Reading a minibinder interface, mutation by mutation

An arginine stands in a loop just ahead of a β-strand in our target, the 4'-phosphopantetheinyl transferase of Denitrobacterium detoxificans. An 85-residue minibinder lays its fifth strand along that strand and rests a helix against the target's helices. All structures and binding effects here come from a predictive model, and none from a laboratory measurement.

Target: MFQRALVDVSAHRKRKVLLYRFASDQRLSLLAGMLLDDLLHERGLRERDMSYVVGVHGKPSFSDMPNVHFSLAHGGRMALAALADAPVGVDVECLDSFPYDLADPYVWTEMESVGKALGCGIADYLDRDVYVRPPDFEIRHIRIDDNHLACIAQRVQ

Starting binder: MELRVSDDITLRIVDRRSRRRRTRDGDELVATLRAVTADGEEISARYVRHVDPDGRRVEILRFQHRVAGSPARSDLILRALLRAL

Backbone model:
Amino acid sequence: MFQRALVDVSAHRKRKVLLYRFASDQRLSLLAGMLLDDLLHERGLRERDMSYVVGVHGKPSFSDMPNVHFSLAHGGRMALAALADAPVGVDVECLDSFPYDLADPYVWTEMESVGKALGCGIADYLDRDVYVRPPDFEIRHIRIDDNHLACIAQRVQ
Amino acid sequence: MELRVSDDITLRIVDRRSRRRRTRDGDELVATLRAVTADGEEISARYVRHVDPDGRRVEILRFQHRVAGSPARSDLILRALLRAL
Repeated sequence: MFQRALVDVSAHRKRKVLLYRFASDQRLSLLAGMLLDDLLHERGLRERDMSYVVGVHGKPSFSDMPNVHFSLAHGGRMALAALADAPVGVDVECLDSFPYDLADPYVWTEMESVGKALGCGIADYLDRDVYVRPPDFEIRHIRIDDNHLACIAQRVQ
Repeated sequence: MELRVSDDITLRIVDRRSRRRRTRDGDELVATLRAVTADGEEISARYVRHVDPDGRRVEILRFQHRVAGSPARSDLILRALLRAL
């Protein structure tokens, strides 16, 4: 039955979903892809028809539509998708299981979202003593159902 | 009303609502659905589209659910809930 759901997504999406070890993560990853398909559909596109290229830092993009930016996230009981005309990143964390002794969830979700938008990943921030928000980003945090924190980072101008 | 998920799975929809909600960060279109399985399990899902006042900068969808049970069964239910919203 899960195999039938995979028929409706791109080969790229199917590969990303199947890389997860746990079925719960596979489900949430697939749901995030279905949200991306909903966003694309409003532009007359289908996710199953998109051509993907993976950048040098591992960030996927649409090879035929480089001005269409997207970011996906999932965590806890939530899937999240964003589509934008400029670089965008999203992240979501389950607060009940968040390691507060290692990080502030507001800072963490912002760092992850900015890294996704830039295509550099979290590794560039791990070598720094202090995270500094890039000046050309708009950051938005959304507290969801008391148990989830999401962040959306979008490059402006 | 009933939603057929598969030959073996039917959901009884007990509540379906949608609304526009103003937040500090803009407007949201919120759709919620509550359903009960044949075994009496209560499930719910929420689909939120963030409406940017500019309309062109970013479009954001989120899907939040409360579905318990085995992963294989849950996949079909979650997909059906998303499509029903």

Each candidate carries mutations in the binder and is compared with the parent, the best design up to that point.

1. Q: Is Leu61Arg predicted to be favourable or unfavourable for binding? A: Strongly favourable. Leu61, on the fifth strand, lies against target Leu35 and Leu39 and forms a backbone hydrogen bond with Ala81. Arginine keeps all this and adds salt bridges to target Asp38 and Glu42. Its long stem probably stands in for leucine while its charged tip reaches the acids. This candidate becomes the parent.

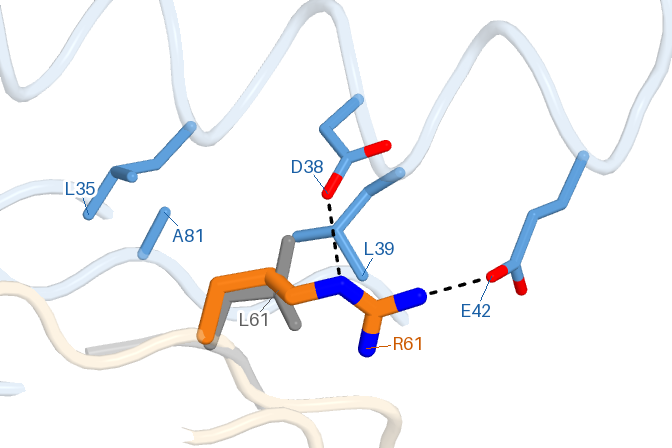
Leu61Arg beside target Leu35, Asp38, Leu39 and Glu42, with the old side chain gray, the new one orange and target residues blue. In every panel, a dashed line is a polar contact in that particular model; the text follows the consensus of the predictions, so the two can differ.

2. Q: With Val58Ile and Ala68Asp, is predicted binding increased, decreased or unchanged? A: Increased. On the strand, Val58 touches target Gln154, whereas the larger isoleucine meets Ala82 and Ala84. In the following loop, Ala68 has no lasting partner, but aspartate forms a salt bridge with target Arg77. Either the nonpolar contact or the charge pairing could be responsible, and both mutations pass into the new parent.

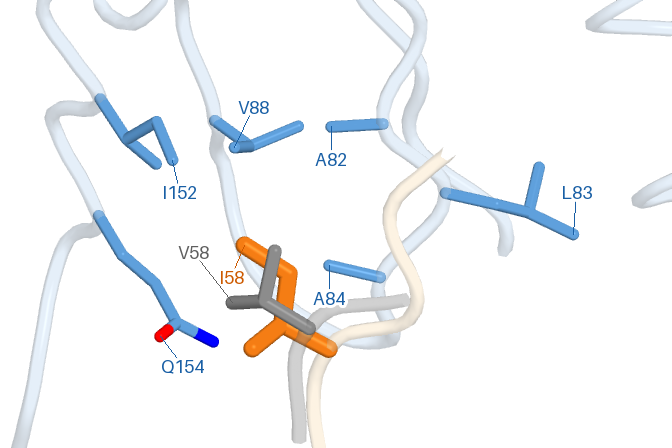
Val58Ile near target Ala82, Ala84 and Gln154.

3. Q: Does the candidate with His65Arg and Pro71Leu show enhanced predicted affinity over the parent? A: No, greatly diminished. His65, just past the strand, leans on target Arg77 and hydrogen-bonds to it backbone to backbone. Arginine holds neither contact, and the binder shifts position. Loop residue 71 has no steady partner as proline or leucine. Repulsion between the arginines is plausible, though this pair cannot prove it. The parent stays.

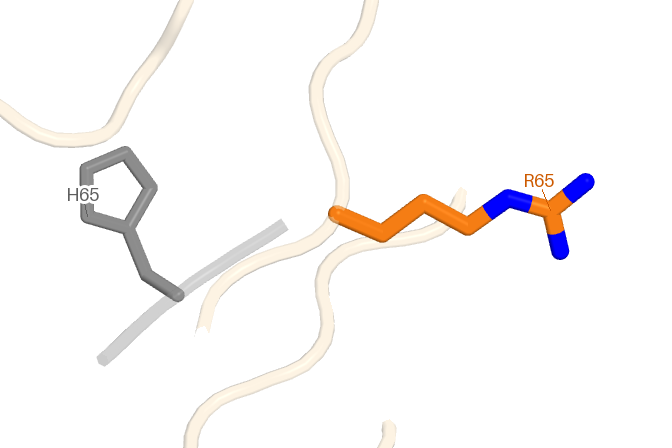
His65Arg, with no target residue near enough to be drawn.

4. Q: Do Gln64Lys and His65Arg improve predicted binding? A: No, they are a large regression. In the parent, Gln64 ends the strand, touching target Met78 and hydrogen-bonding to Asp145, while His65 holds Arg77. The model cannot place this candidate reliably, so its contacts are unknown. Added positive charge beside target Arg77 may be the trouble, and the pair is dropped.

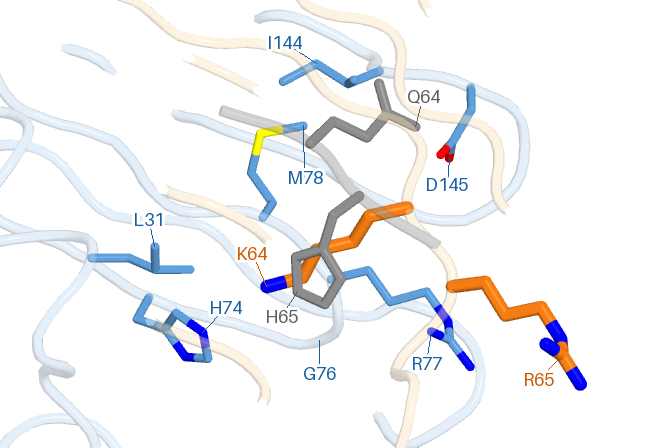
Gln64Lys and His65Arg near target Arg77, Met78 and Asp145.

5. Q: Is Arg61Gln a predicted upgrade? A: No, a steep downgrade. Glutamine preserves the contacts with target Leu35 and Leu39 and the backbone bond to Ala81, but gives up the salt bridges to Asp38 and Glu42. Neutral leucine also fares far worse than arginine here, which suggests that the positive charge is what counts. Arg61 stays.

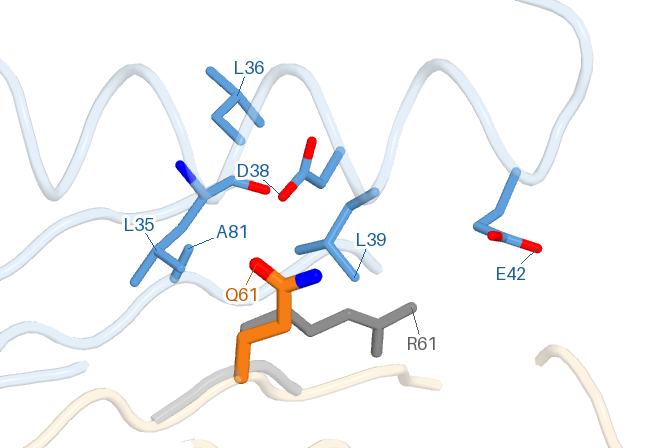
Arg61Gln among target Leu35, Asp38, Leu39 and Glu42.

6. Q: In the model, do Arg62Trp and Val67Arg tighten or loosen the complex? A: They tighten it. Arg62, on the strand, touches target Leu80 and Ile144, and tryptophan extends that coverage to Met78 and Ile142. In the loop, Val67 has a backbone hydrogen bond to target Arg77, which the new arginine only grazes. A broad ring on a nonpolar patch is the likelier cause, although the mutations are not separated. Both join the parent.

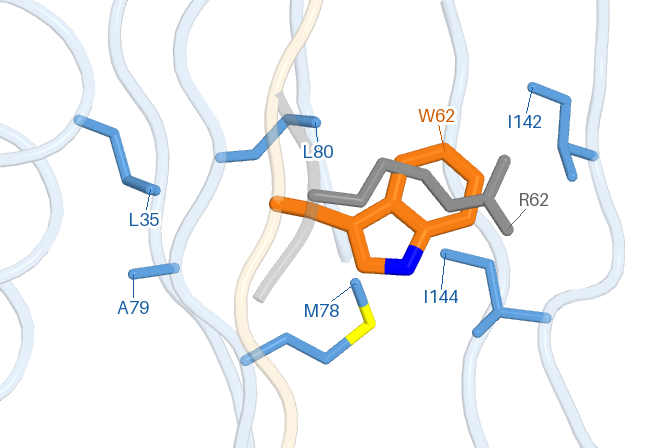
Arg62Trp over target Met78, Leu80, Ile142 and Ile144.

7. Q: Are Glu59Gln and Asp75Ala predicted to be favourable or unfavourable? A: Strongly unfavourable. Strand residue Glu59 touches target Leu39 and forms a salt bridge with Arg43, while glutamine retains only the backbone bond to Leu83. On the binder's helix, Asp75 rests against target Ala5 and Met34, whereas alanine merely brushes Leu31 and Met34. Either loss could matter, and neither mutation is kept.

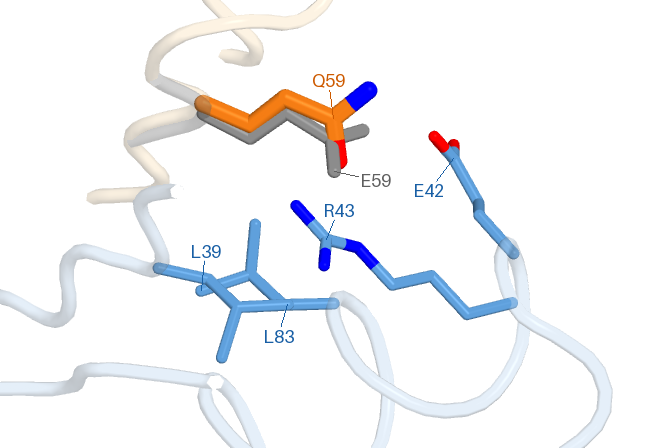
Glu59Gln beside target Leu39, Glu42, Arg43 and Leu83.

8. Q: Do Arg57Pro and Trp62Val leave predicted binding increased, decreased or unchanged? A: Sharply decreased. In the parent, Arg57 makes backbone hydrogen bonds with target Asp85, and Trp62 covers the nonpolar patch. The candidate has no trustworthy modelled arrangement. Proline lacks a backbone NH and may disrupt the strand pairing, while valine offers much less surface than tryptophan. The parent stands.

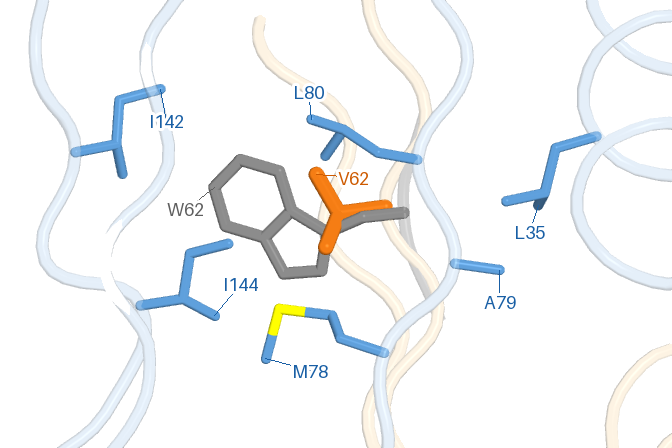
Trp62Val near target Met78, Leu80, Ile142 and Ile144.

9. Q: Do Arg66Lys and Arg67Leu enhance predicted affinity? A: No, it is much diminished. Loop residue 66 keeps its backbone hydrogen bond to target Arg77, and Leu67 gains one where arginine hardly makes contact. Farther off, binder Glu28 loses its salt bridge to target Arg140, but other contacts form. These changes do not readily explain so large a drop. Both arginines stay.

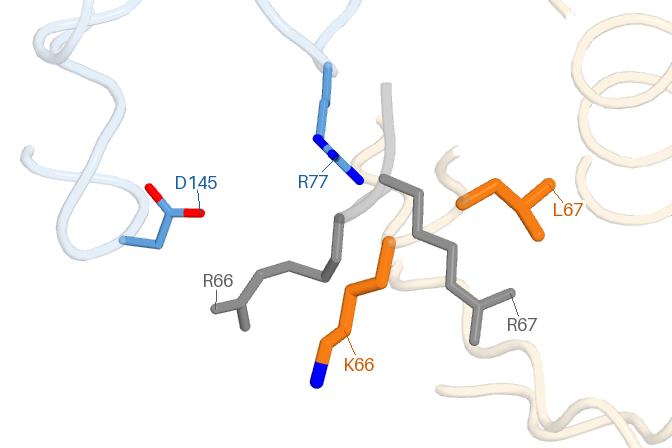
Arg66Lys and Arg67Leu near target Arg77 and Asp145.

10. Q: Is Gln64Lys alone a predicted improvement in binding? A: No, a regression. Lysine still touches target Met78 and turns glutamine's hydrogen bond with Asp145 into a salt bridge. However, it also brings positive charge close to target Arg77, which loses its bonds to binder Arg66 and Asp68. The new salt bridge seems not to repay the disturbance to the loop, so Gln64 stays.

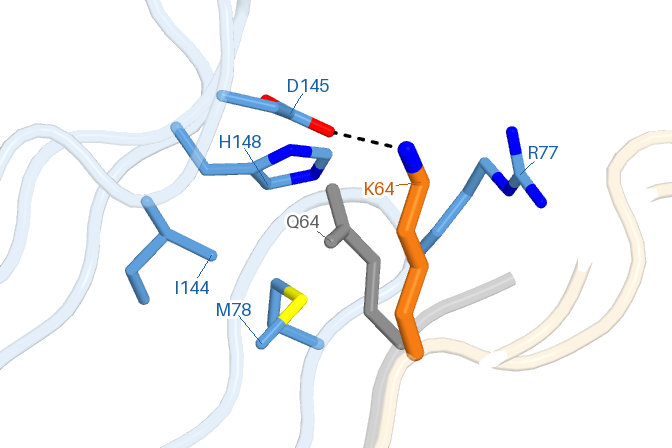
Gln64Lys among target Arg77, Met78 and Asp145.

11. Q: Are Arg61Phe and Leu78Tyr an upgrade in the model? A: No, a major downgrade. The parent's Arg61 pairs with target Asp38, and its helix residue Leu78 nestles against target Leu31, Met34 and Leu35. No dependable complex emerges for the candidate. Phenylalanine removes the charge, and tyrosine may crowd the helices, but the blame cannot be divided. Neither is carried forward.

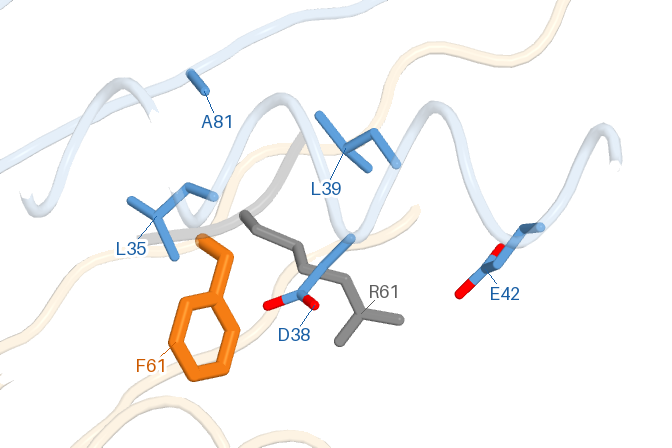
Arg61Phe beside target Leu35, Asp38, Leu39 and Glu42.

12. Q: Does Glu59Gln by itself tighten or loosen the modelled complex? A: It loosens it considerably. Glutamine keeps the backbone bond to target Leu83 and replaces an awkward like-charge approach to Glu42 with a hydrogen bond. Yet the Arg43 salt bridge and Leu39 contact disappear, so pairing with Arg43 appears to outweigh the nearby repulsion. This mutation could account for candidate 7 without Asp75Ala. Glu59 stays.

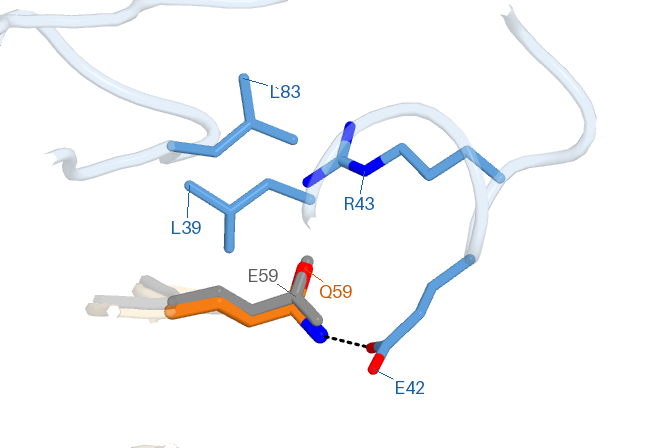
Glu59Gln with target Leu39, Glu42, Arg43 and Leu83.

13. Q: Are Ile60Phe and Trp62Val favourable or unfavourable for predicted binding? A: Neither; they look neutral. On the strand, Ile60 touches target Ile152, and phenylalanine also reaches Leu80, Ala82, Arg140 and Ile142. Valine at 62 keeps target Met78 and Ile144 but releases Leu80 and Ile142. The new ring seems to cover what the old one vacates, as neighbours on the same face of a strand can. The parent is retained.

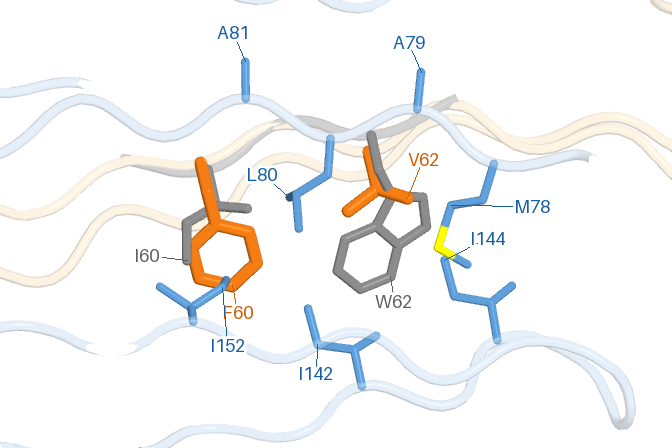
Ile60Phe and Trp62Val over target Met78, Leu80, Ile142, Ile144 and Ile152.

14. Q: With Ser74Lys and Arg79Phe, is computed binding increased, decreased or unchanged? A: Greatly decreased. In the parent's helix, Ser74 sits against target Leu31, while Arg79 touches Met34 and forms a salt bridge with Asp8. The model finds no convincing placement for the candidate. Phenylalanine cannot form that salt bridge, and lysine may fit poorly where little serine sits, so either could be at fault. Both are discarded.

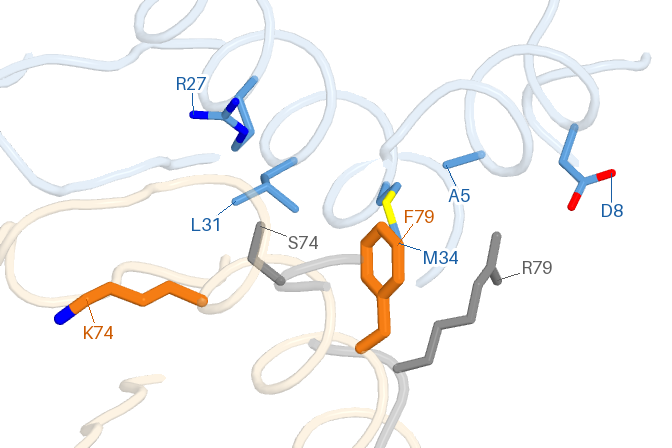
Ser74Lys and Arg79Phe near target Asp8, Arg27, Leu31 and Met34.

15. Q: Do Trp62Phe and Gln64Leu give enhanced affinity in the model? A: No, diminished. Phenylalanine reaches the same nonpolar target residues as tryptophan. Leucine abandons target Met78 and the Asp145 hydrogen bond to lean on Arg77, whose bonds to binder Arg66 and Asp68 vanish, as they do with Lys64. That echo points toward position 64, though the smaller ring may contribute. The parent is unchanged.

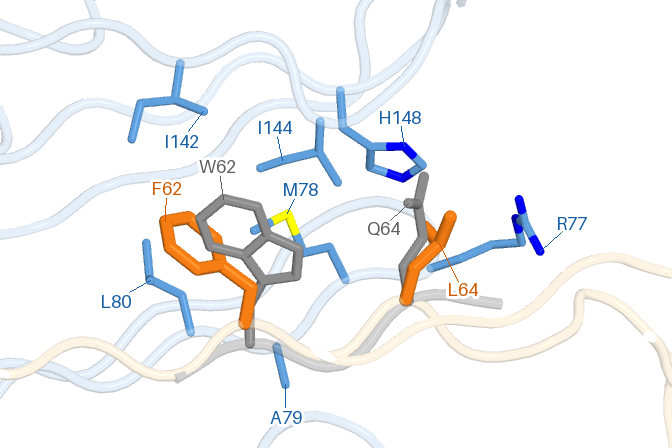
Trp62Phe and Gln64Leu near target Arg77, Met78, Leu80 and Ile144.

16. Q: Does Pro71Leu alone improve predicted binding? A: No, it is a regression. Loop residue Pro71 has no steady partner, and leucine only skims target Arg27. Elsewhere, binder Asp68 loses its salt bridge to target Arg77, and Glu59 leaves target Leu39. Proline's rigidity may help shape the loop without touching the target, and it stays.

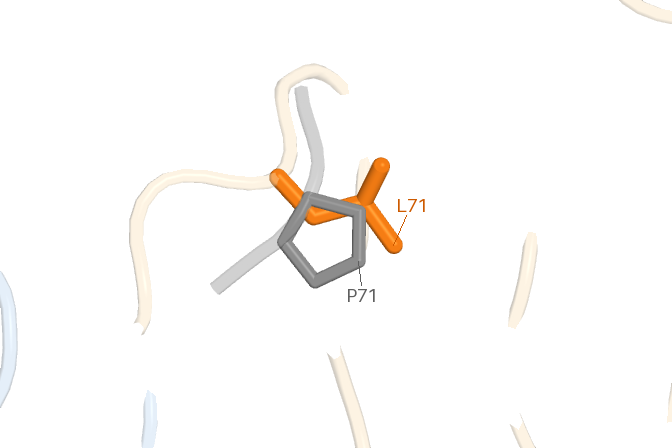
Pro71Leu, with no target residue close enough to appear.

The best design is candidate 6, which carries Val58Ile, Leu61Arg, Arg62Trp, Val67Arg and Ala68Asp. It is predicted to bind far better than the starting binder, and its interface is modelled with confidence.

Final binder: MELRVSDDITLRIVDRRSRRRRTRDGDELVATLRAVTADGEEISARYVRHVDPDGRRIEIRWFQHRRDGSPARSDLILRALLRAL

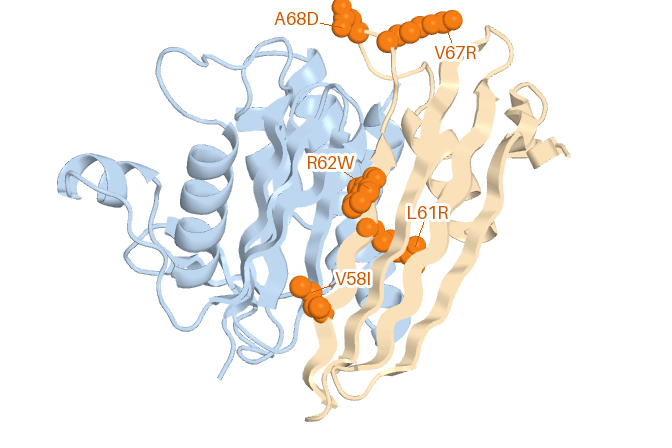
The whole final complex, with the target pale blue, the binder pale orange and side chains that differ from the start as orange spheres.

What does this target want? The predictions favour a binder strand paired along the target's backbone from Arg77 to Asp85. On one face, they favour Arg61 reaching across target Leu35 and Leu39 to Asp38, and Glu59 meeting Arg43. On the other, they favour nonpolar coverage of target Met78, Leu80, Ile142 and Ile144, with an aromatic ring at binder position 62 or perhaps 60.

Around target Arg77, the preferred binder has Gln64 bonded to target Asp145, along with His65, an acidic residue at 68 and Pro71. Its helix keeps Ser74 and Leu78 against target Leu31, and Arg79 opposite Asp8, though these are tested only in paired mutations. The predictions argue against neutralising 59 or 61, adding positive charge at 64 or 65, and replacing the loop's proline with leucine. More tentatively, they discourage proline in the pairing strand and bulkier side chains on the helix's contact face.